Antibody mutants against an ASCH domain-containing protein

The target is an ASCH domain-containing protein from Acidobacteriota.

Target sequence: MSTLPFDLFWAWLRQHPNCVQRVGTPKGALYDDDDLHWHLGEDGPRMVVQLIRGKRVVGEVVVDPEEITYVESLGEEQEGEHLFEAIKETKSRRLAAYYFVVAHGMVDEEEPSPPHGAVH

Starting antibody Fv, numbered sequentially along each chain: VH: QVQLVQSGAEVKKPGASVKVSCRASGYTFTDYGISWVRQAPGQGLEWMGWIDPEDGDTDYSQKLQGRVTMTTDTSTNTVYMELRTLQSDDTAVYYCARSGYYYTSSSEQFGMDVWGQGTTVTVSS VL: DVVMTQSPLSLPVTLGQPASISCRSSQSIPKKLAWGSLNWFQQGPGQSPRRLIYKISNRDSGVPDRFSGSGSGTDFTLKISRVEAEDVGVYYCMQTMQFPLTFGGGTKVEIK

Here is the predicted structure of the unmutated complex.
């Protein structure tokens, strides 16, 4: 497993919203479905993950960057599905605040893009 | 060595409140959360809520929202659960259980690895 | 809420024979989620619950190796390879993926 800065992960995810399959916290999760799409928004300090049907927001997770020290890639849960966790770490404690299930994981945009499957 | 010791049995009338204590020992109190779970006679287990002793953050089951308050006292390593406006169907054994934060990425964050002995609360007229 | 459904509700077993308890979740549970995913508890008569299994398949300290957990997605199983008399009691699964933490309805294991 590997770690990356939250800002890098968030920026990538905003460019690839169709790869998001699930976003969760201990309080609940948003699940993808055939007639839904994702919007990852910023409004000043407010970061949100929204699940949208047509033009209606049907679910929302507020992402608090102060609760995130880094993102940890936990690898493939099953073929084509990758788990990432947003971790808050202090000297004495480590906890996951958010998780993301992402299709095909993060694709490195700086390599010559190998052929890859549909980004959803 | 890790131990959760709860306060004794309580008998209450409908409309009263109960406050159950759970004293932790054998570990660093603020490194772990505490969940409360109750069990009505002959019934299964029902999660009531969770508290983080480091900052007092709580999350309560929606069924009990507005009636339950969880607090901590770090000077005595004790968690308190108060349930207000008691009804007869609040008669149960109430358990505290340790819910983990720990230092490694493979740790279980909300498990219940250590349980108190239980506190019987009886609500009767 | 994530609903946990256990079957059977009652499981009479013969001493020395295997037993299997099923738990199904209403939402898929990732195997590697840091805050724990699927736990199994045993509650003997008049006792506090005791955790047997955490993160689907990890036995807690002091739990005999005749207990094993398995599963993925929405389907999870606790197996007892050879039931002993002290295994009587009620077994519960619990998900820790999201609040409210929810238990299955319980499976009563008894010797027939």
């Amino acid at each position: 497993m590997s770690t990356l800065p939250f800002d890098l992960f968030w920026a990538w995810l905003r460019q690839h919203p169709n790869c998001v399959q699930r976003v969760g916290t201990p309080k609940g999760a948003l699940y993808d479905d055939d007639d839904l799409h994702w919007h990852l928004g910023e409004d000043g300090p407010r970061m949100v993950v929204q699940l949208i049907r047509g033009k209606r927001v049907v679910g929302e997770v507020v992402v608090d960057p102060e609760e995130i020290t880094y993102v940890e890639s936990l690898g493939e849960e099953q073929e084509g599905e990758h788990l990432f966790e947003a971790i808050k770490e202090t000297k004495s404690r480590r906890l996951a605040a958010y998780y993301f299930v992402v299709a095909h994981g993060m694709v490195d945009e700086e390599e010559p893009s190998p052929p890859h499957g549909a980004v959803h | 060595q890790v131990q959760l010791v709860q306060s004794g049995a309580e008998v209450k009338k409908p409309g009263a409140s109960v406050k159950v204590s759970c004293r932790a020992s054998g570990y660093t109190f603020t490194d772990y959360g505490i969940s409360w779970v109750r069990q009505a006679p002959g019934q299964g287990l029902e999660w009531m809520g969770w508290i983080d002793p480091e900052d007092g953050d709580t999350d309560y089951s929606q069924k009990l929202q507005g009636r339950v308050t969880m607090t901590t006292d770090t000077s005595t390593n004790t968690v308190y659960m108060e349930l207000r406006t008691l009804q007869s169907d609040d008669t149960a054994v109430y358990y505290c259980a340790r819910s983990g934060y720990y230092y490694t990425s493979s740790s279980e964050q909300f498990g219940m690895d250590v349980w108190g002995q239980g506190t019987t609360v009886t609500v009767s007229s | 809420d994530v609903v946990m459904t256990q079957s059977p509700l009652s499981l009479p077993v013969t001493l020395g024979q295997p037993a299997s308890i099923s738990c199904r979740s209403s939402q898929s549970i990732p195997k590697k989620l840091a805050w724990g995913s699927l736990n199994w508890f045993q509650q003997g008569p008049g006792q506090s619950p005791r955790r047997l299994i955490y993160k689907i398949s990890n036995r807690d300290s002091g739990v005999p190796d005749r207990f094993s957990g398995s599963g993925s997605g929405t389907d999870f199983t606790l197996k007892i390879s050879r039931v002993e008399a002290e295994d009587v009691g009620v077994y519960y699964c619990m998900q820790t993926m999201q609040f409210p933490l929810t238990f299955g309805g319980g499976t009563k294991v008894e010797i027939k």

All structures here are computed, and every effect on binding is a prediction from them, not a measurement.

Q: What happens with heavy-chain D31N and light-chain L33P?

A: This mutant is expected to be a weaker binder than the starting design, which remains the reference. Heavy-chain Asp31 only grazes target Ser92 and Arg93, while light-chain Leu33 rests against target Tyr99. Proline might distort the CDR-L1 loop, but the mutant cannot be placed reliably enough to tell.

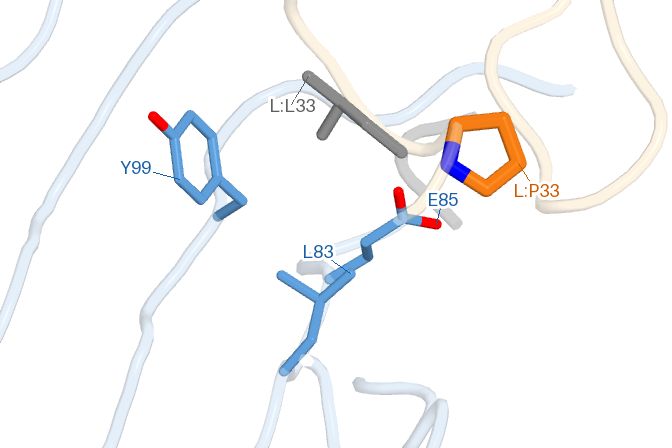
Light-chain L33P near target Leu83, Glu85 and Tyr99, with the old side chain gray, the new one orange and target residues blue. Each close-up shows one of several predicted models, with close polar atoms joined by dashes; only those that persist from model to model count as bonds in the text.

Q: How do heavy-chain E54Y and Q109R fare?

A: They are predicted to stabilize the complex greatly, and this mutant becomes the reference. In CDR-H2, Tyr54 gives up the glutamate's salt bridge but still lies against target Arg93. In CDR-H3, Arg109 keeps contact with target Leu95 while losing a hydrogen bond to the Ala96 backbone. Heavy-chain Tyr102 replaces Tyr101 against Arg93. Aromatic rings may suit that arginine's flat end, though neither mutation can be credited alone.

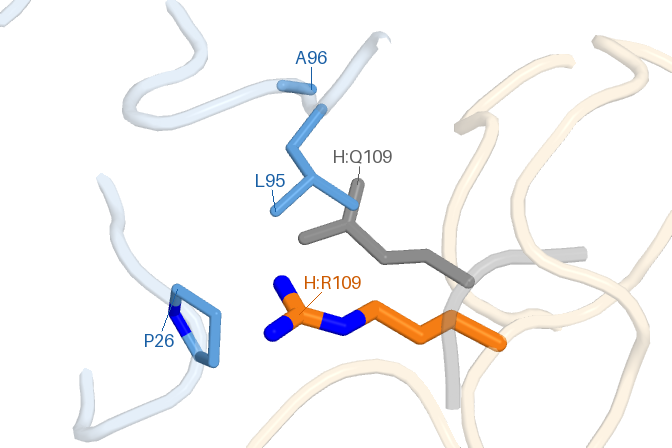
Heavy-chain Q109R beside target Pro26, Leu95 and Ala96.

Q: What about light-chain K32L and L33I?

A: The calculation strongly disfavors them. Leu32 still touches target Leu74 and Glu77, but cannot make the lysine's hydrogen bonds to the backbone of Leu74 and Glu76. Ile33 retains contact with target Tyr99. A greasy side chain at 32 may be ill suited to this acidic loop.

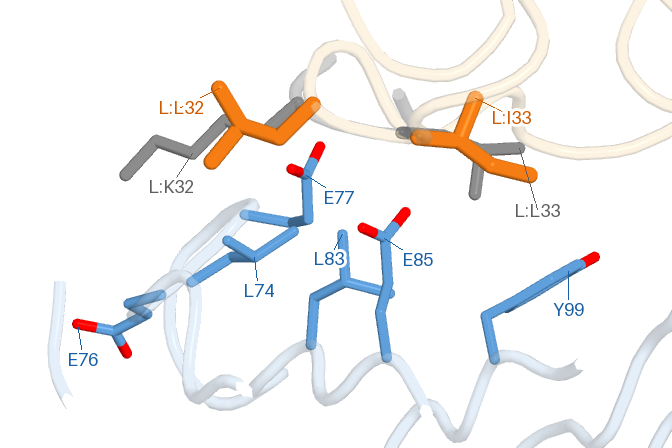
Light-chain K32L and L33I among target Leu74, Glu76, Glu77 and Tyr99.

Q: And light-chain K32I with M97F?

A: A much weaker binder is expected. Ile32 lies against target Leu74 and Leu83, without the lysine's side-chain hydrogen bonds. In CDR-L3, Phe97 is as marginal a contact as the methionine. Light-chain Ser28 also loses its backbone bond to target Arg22, so the cost may extend along CDR-L1.

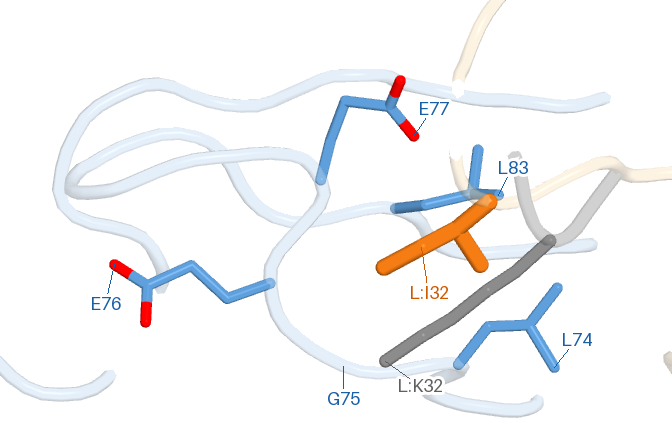
Light-chain K32I near target Leu74, Glu76, Glu77 and Leu83.

Q: What follows from light-chain S28P and L33R?

A: The pair is predicted to destabilize the complex severely. In the reference, the Ser28 backbone bonds to target Arg22 and Leu33 meets target Tyr99. Proline restricts the backbone and arginine puts charge in a hydrophobic residue's place, but the mutant's position is too uncertain to show which matters.

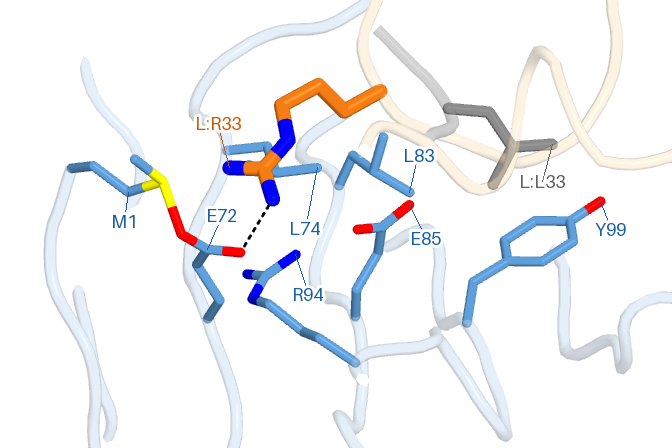
Light-chain L33R near target Leu83, Glu85 and Tyr99.

Q: How does the antibody respond to light-chain L33A and A34I?

A: These mutations are predicted to be very harmful. Alanine shortens the side chain that reaches target Tyr99, and isoleucine adds bulk where the Ala34 backbone bonds to target Glu85. Either could unsettle the loop, though no dependable bound arrangement emerges.

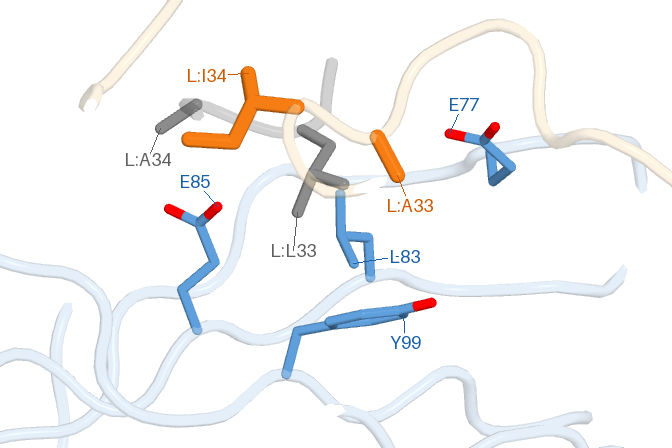
Light-chain L33A and A34I near target Glu77, Leu83, Glu85 and Tyr99.

Q: What do light-chain P30L and M97Q bring?

A: The mutant is expected to be a stronger binder and becomes the reference. Where Pro30 meets only target Glu77, Leu30 also reaches Arg22, Tyr99 and Val101. Gln97 turns a faint contact into a hydrogen bond with target Tyr31. Light-chain Gln27 and Ser28 gain bonds to Tyr31 and Arg22, respectively, although Gln98 loses its bond to Tyr31. Fuller packing and new polar pairings plausibly both contribute.

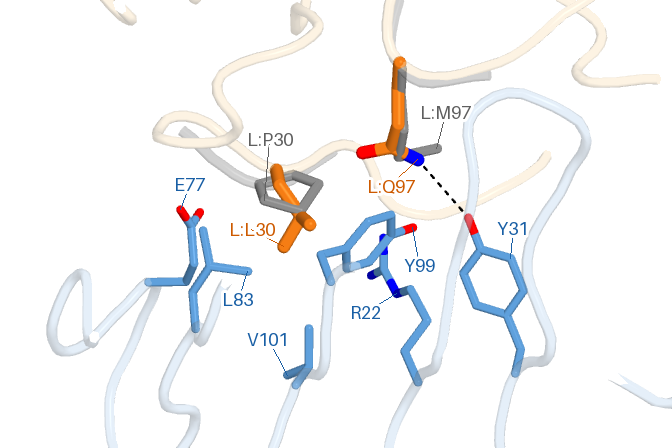
Light-chain P30L and M97Q with target Arg22, Tyr31, Glu77, Tyr99 and Val101.

Q: What is the effect of heavy-chain Y103T and light-chain K32N?

A: The calculation favors this mutant, making it the reference. Heavy-chain Tyr103 lies along target Ser92, Arg93 and Arg94 and bonds to the backbone there, whereas Thr103 just brushes Ser92. Light-chain Asn32 keeps only the backbone bond to target Glu77. These lost contacts do not explain the gain, but they show that the lysine's side-chain bonds are dispensable in this pairing.

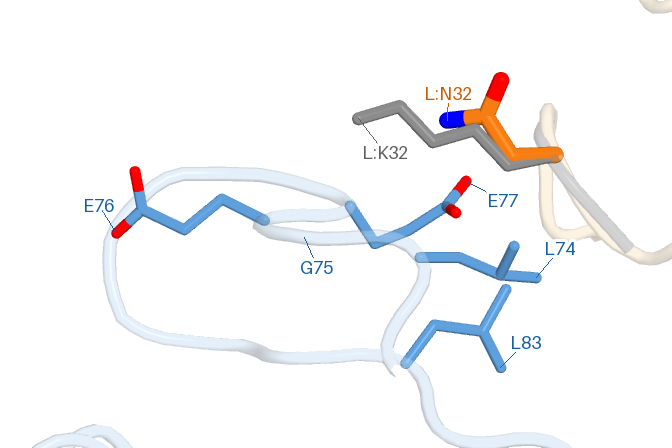
Light-chain K32N beside target Leu74, Glu76 and Glu77.

Q: Where do heavy-chain Y102F and light-chain L30V lead?

A: They are predicted to destabilize the complex substantially. Heavy-chain residue 102 shifts from target Arg93 and Leu95 to Arg94, with heavy-chain Tyr101 taking its place. Light-chain Val30 touches target Glu77 and Leu83 but loses Arg22, Tyr99 and Val101, suggesting that valine is too short.

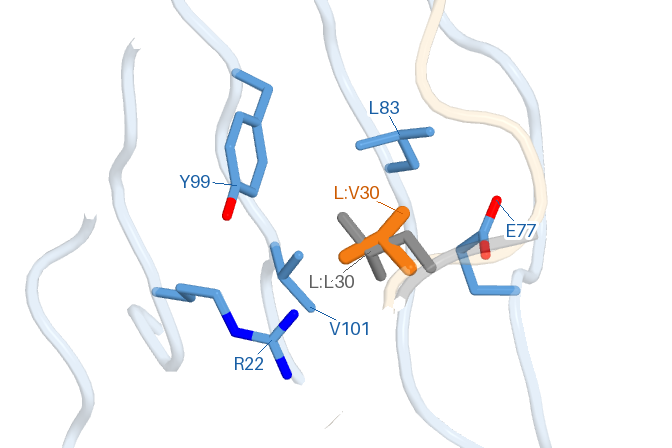
Light-chain L30V near target Arg22, Glu77, Leu83, Tyr99 and Val101.

Q: How about light-chain S28M and Q98W?

A: This mutant is expected to be a far weaker binder. Met28 loses the serine's hydrogen bonds to target Arg22 and Tyr31. Trp98 sits against target Gly28 just as the glutamine does, and neighboring light-chain Gln97 loses its bond to Tyr31. The larger side chains may disrupt this polar network.

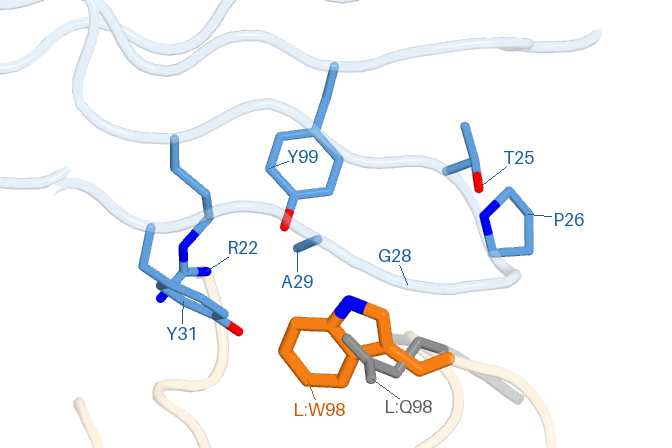
Light-chain Q98W near target Pro26, Gly28 and Tyr31.

Q: What comes of heavy-chain Y54F and T104I?

A: They are predicted to be harmless but no help, so the reference stays. Phe54 lacks the tyrosine's hydrogen bond to target Ser92 yet keeps its ring against Arg93. Residue 104 only skims target Arg94 in either form. The ring at 54 seems to matter more than its hydroxyl.

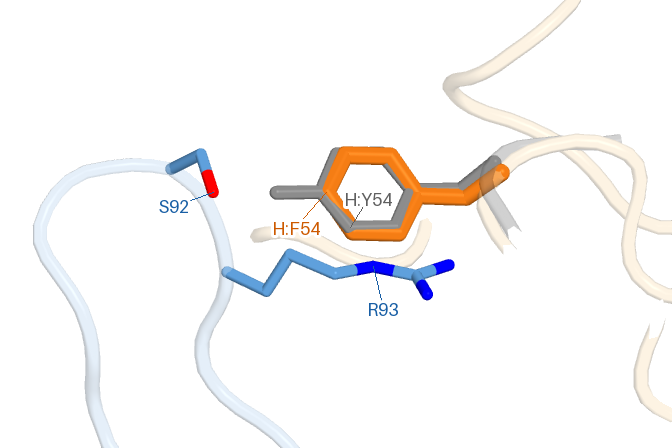
Heavy-chain Y54F beside target Ser92 and Arg93.

Q: How do light-chain L30F and W35F compare with the reference?

A: The calculation disfavors them. Phe30 keeps target Glu77 and Val101 but trades Arg22 and Tyr99 for Glu81 and Leu83. Like the tryptophan, Phe35 touches target Thr25, Pro26 and Ala96 through Tyr99, and it adds a backbone bond to Glu85. Its smaller ring may fill that surface less well, or Phe30 may fit poorly.

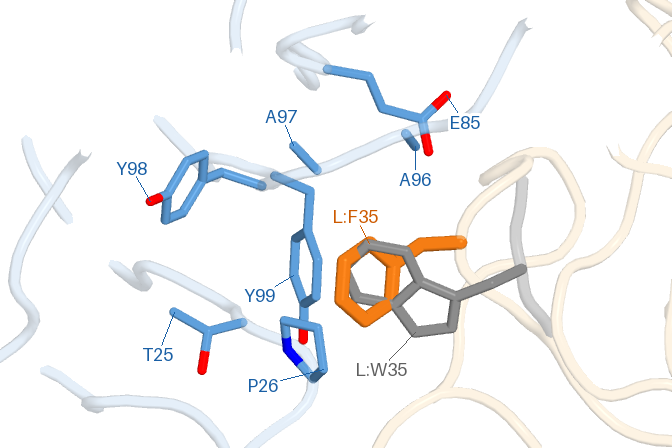
Light-chain W35F with target Thr25, Pro26, Glu85 and Ala96 through Tyr99.

Q: What happens with light-chain N32R and L33R?

A: A large destabilization of the complex is predicted. Arg32 adds contacts with target Leu74, Glu76 and Glu77, and Arg33 forms a salt bridge with target Glu85 while still touching Tyr99. However, light-chain Ser28 loses bonds to target Arg22 and Tyr31, and heavy-chain Tyr54 its bond to Ser92. Accommodating the arginines may shift the antibody, outweighing the charge attraction.

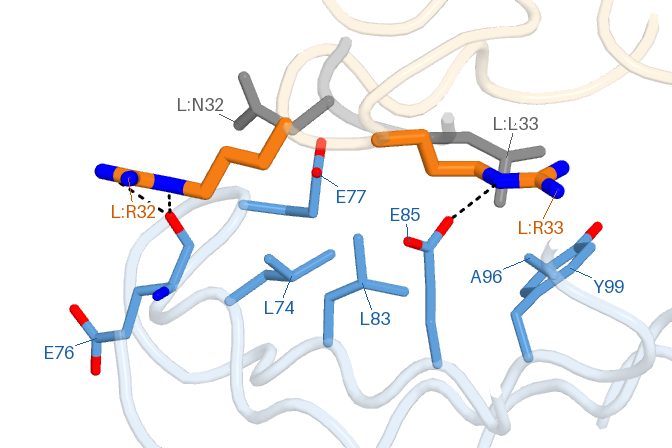
Light-chain N32R and L33R near target Leu74, Glu76, Glu77, Glu85 and Tyr99.

Q: And heavy-chain Y54F with light-chain W35M?

A: The combination is predicted to be harmful. Heavy-chain Phe54 again loses the bond to target Ser92. Light-chain Met35 reaches the same target residues as tryptophan and adds a backbone bond to Glu85, while heavy-chain Tyr102 leaves target Arg93 and Leu95. Since Y54F is tolerated alongside T104I, the likelier cause is replacing tryptophan's broad ring with a thin, flexible chain.

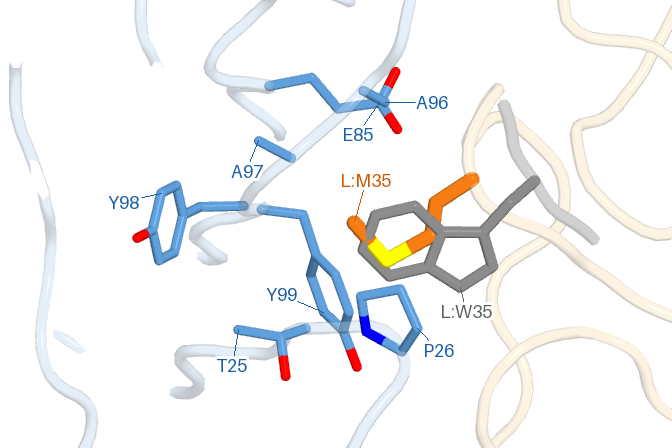
Light-chain W35M with target Thr25, Pro26, Glu85 and Ala96 through Tyr99.

Q: What do heavy-chain T30L and light-chain L33G do?

A: A much weaker binder is expected. Heavy-chain Leu30 loses the threonine's slight contact with target Arg93. Light-chain Gly33 has no side chain to set against target Glu85 and Tyr99, and light-chain Leu30 slips off target Val101. A gap and a looser CDR-L1 are plausible causes.

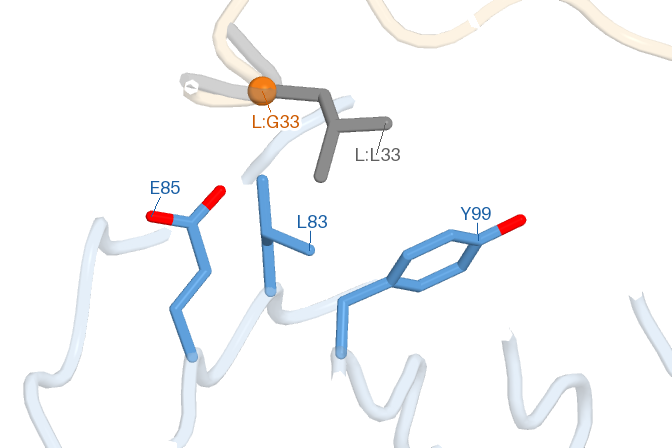
Light-chain L33G near target Leu83, Glu85 and Tyr99.

Q: Which design comes out best?

A: The one carrying heavy-chain E54Y, Y103T and Q109R with light-chain P30L, K32N and M97Q. It is expected to be a far stronger binder than the starting design, and its interface is modeled with confidence.

Final sequence: VH: QVQLVQSGAEVKKPGASVKVSCRASGYTFTDYGISWVRQAPGQGLEWMGWIDPYDGDTDYSQKLQGRVTMTTDTSTNTVYMELRTLQSDDTAVYYCARSGYYTTSSSERFGMDVWGQGTTVTVSS VL: DVVMTQSPLSLPVTLGQPASISCRSSQSILKNLAWGSLNWFQQGPGQSPRRLIYKISNRDSGVPDRFSGSGSGTDFTLKISRVEAEDVGVYYCMQTQQFPLTFGGGTKVEIK

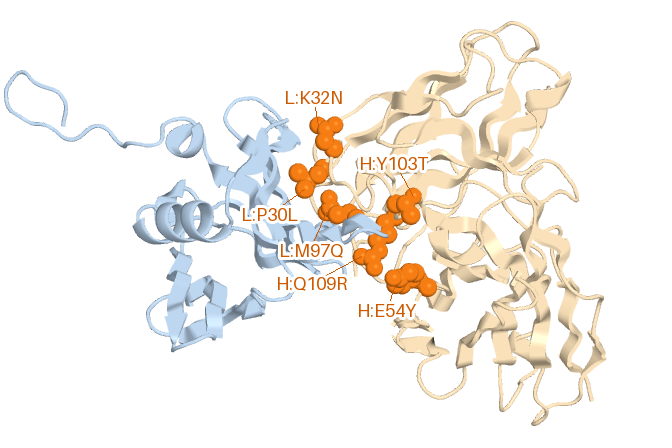
The whole final complex, with the target pale blue, the antibody pale orange and side chains that differ from the start as orange spheres.

Q: What does this target want from a binder?

A: The predictions favor hydrophobic side chains of the right size around target Tyr99: light-chain Leu30, Leu33 and Trp35. Every mutant replacing one of these fares worse, although each carries a second mutation. Polar light-chain residues frame that core, with Ser28 bonding to target Arg22 and Tyr31, Gln27 and Gln97 to Tyr31, and a compact Asn32 beside Glu77. Light-chain backbone bonds to target Glu77, Glu85 and Pro26 complete the fit.

On the heavy chain, the predictions favor aromatic rings at 54 and 102 against target Arg93, with Asp52 and Asp59 forming salt bridges to Arg93 and Lys27. Arg109 and Phe110 cover target Leu95 and Pro26, and a small threonine serves at 103.

The calculations argue against mutants with greasy residues or arginine at light-chain 32, proline or methionine at 28, or smaller side chains at 35. Added contacts alone are no guide, since even a new salt bridge can accompany much weaker predicted binding.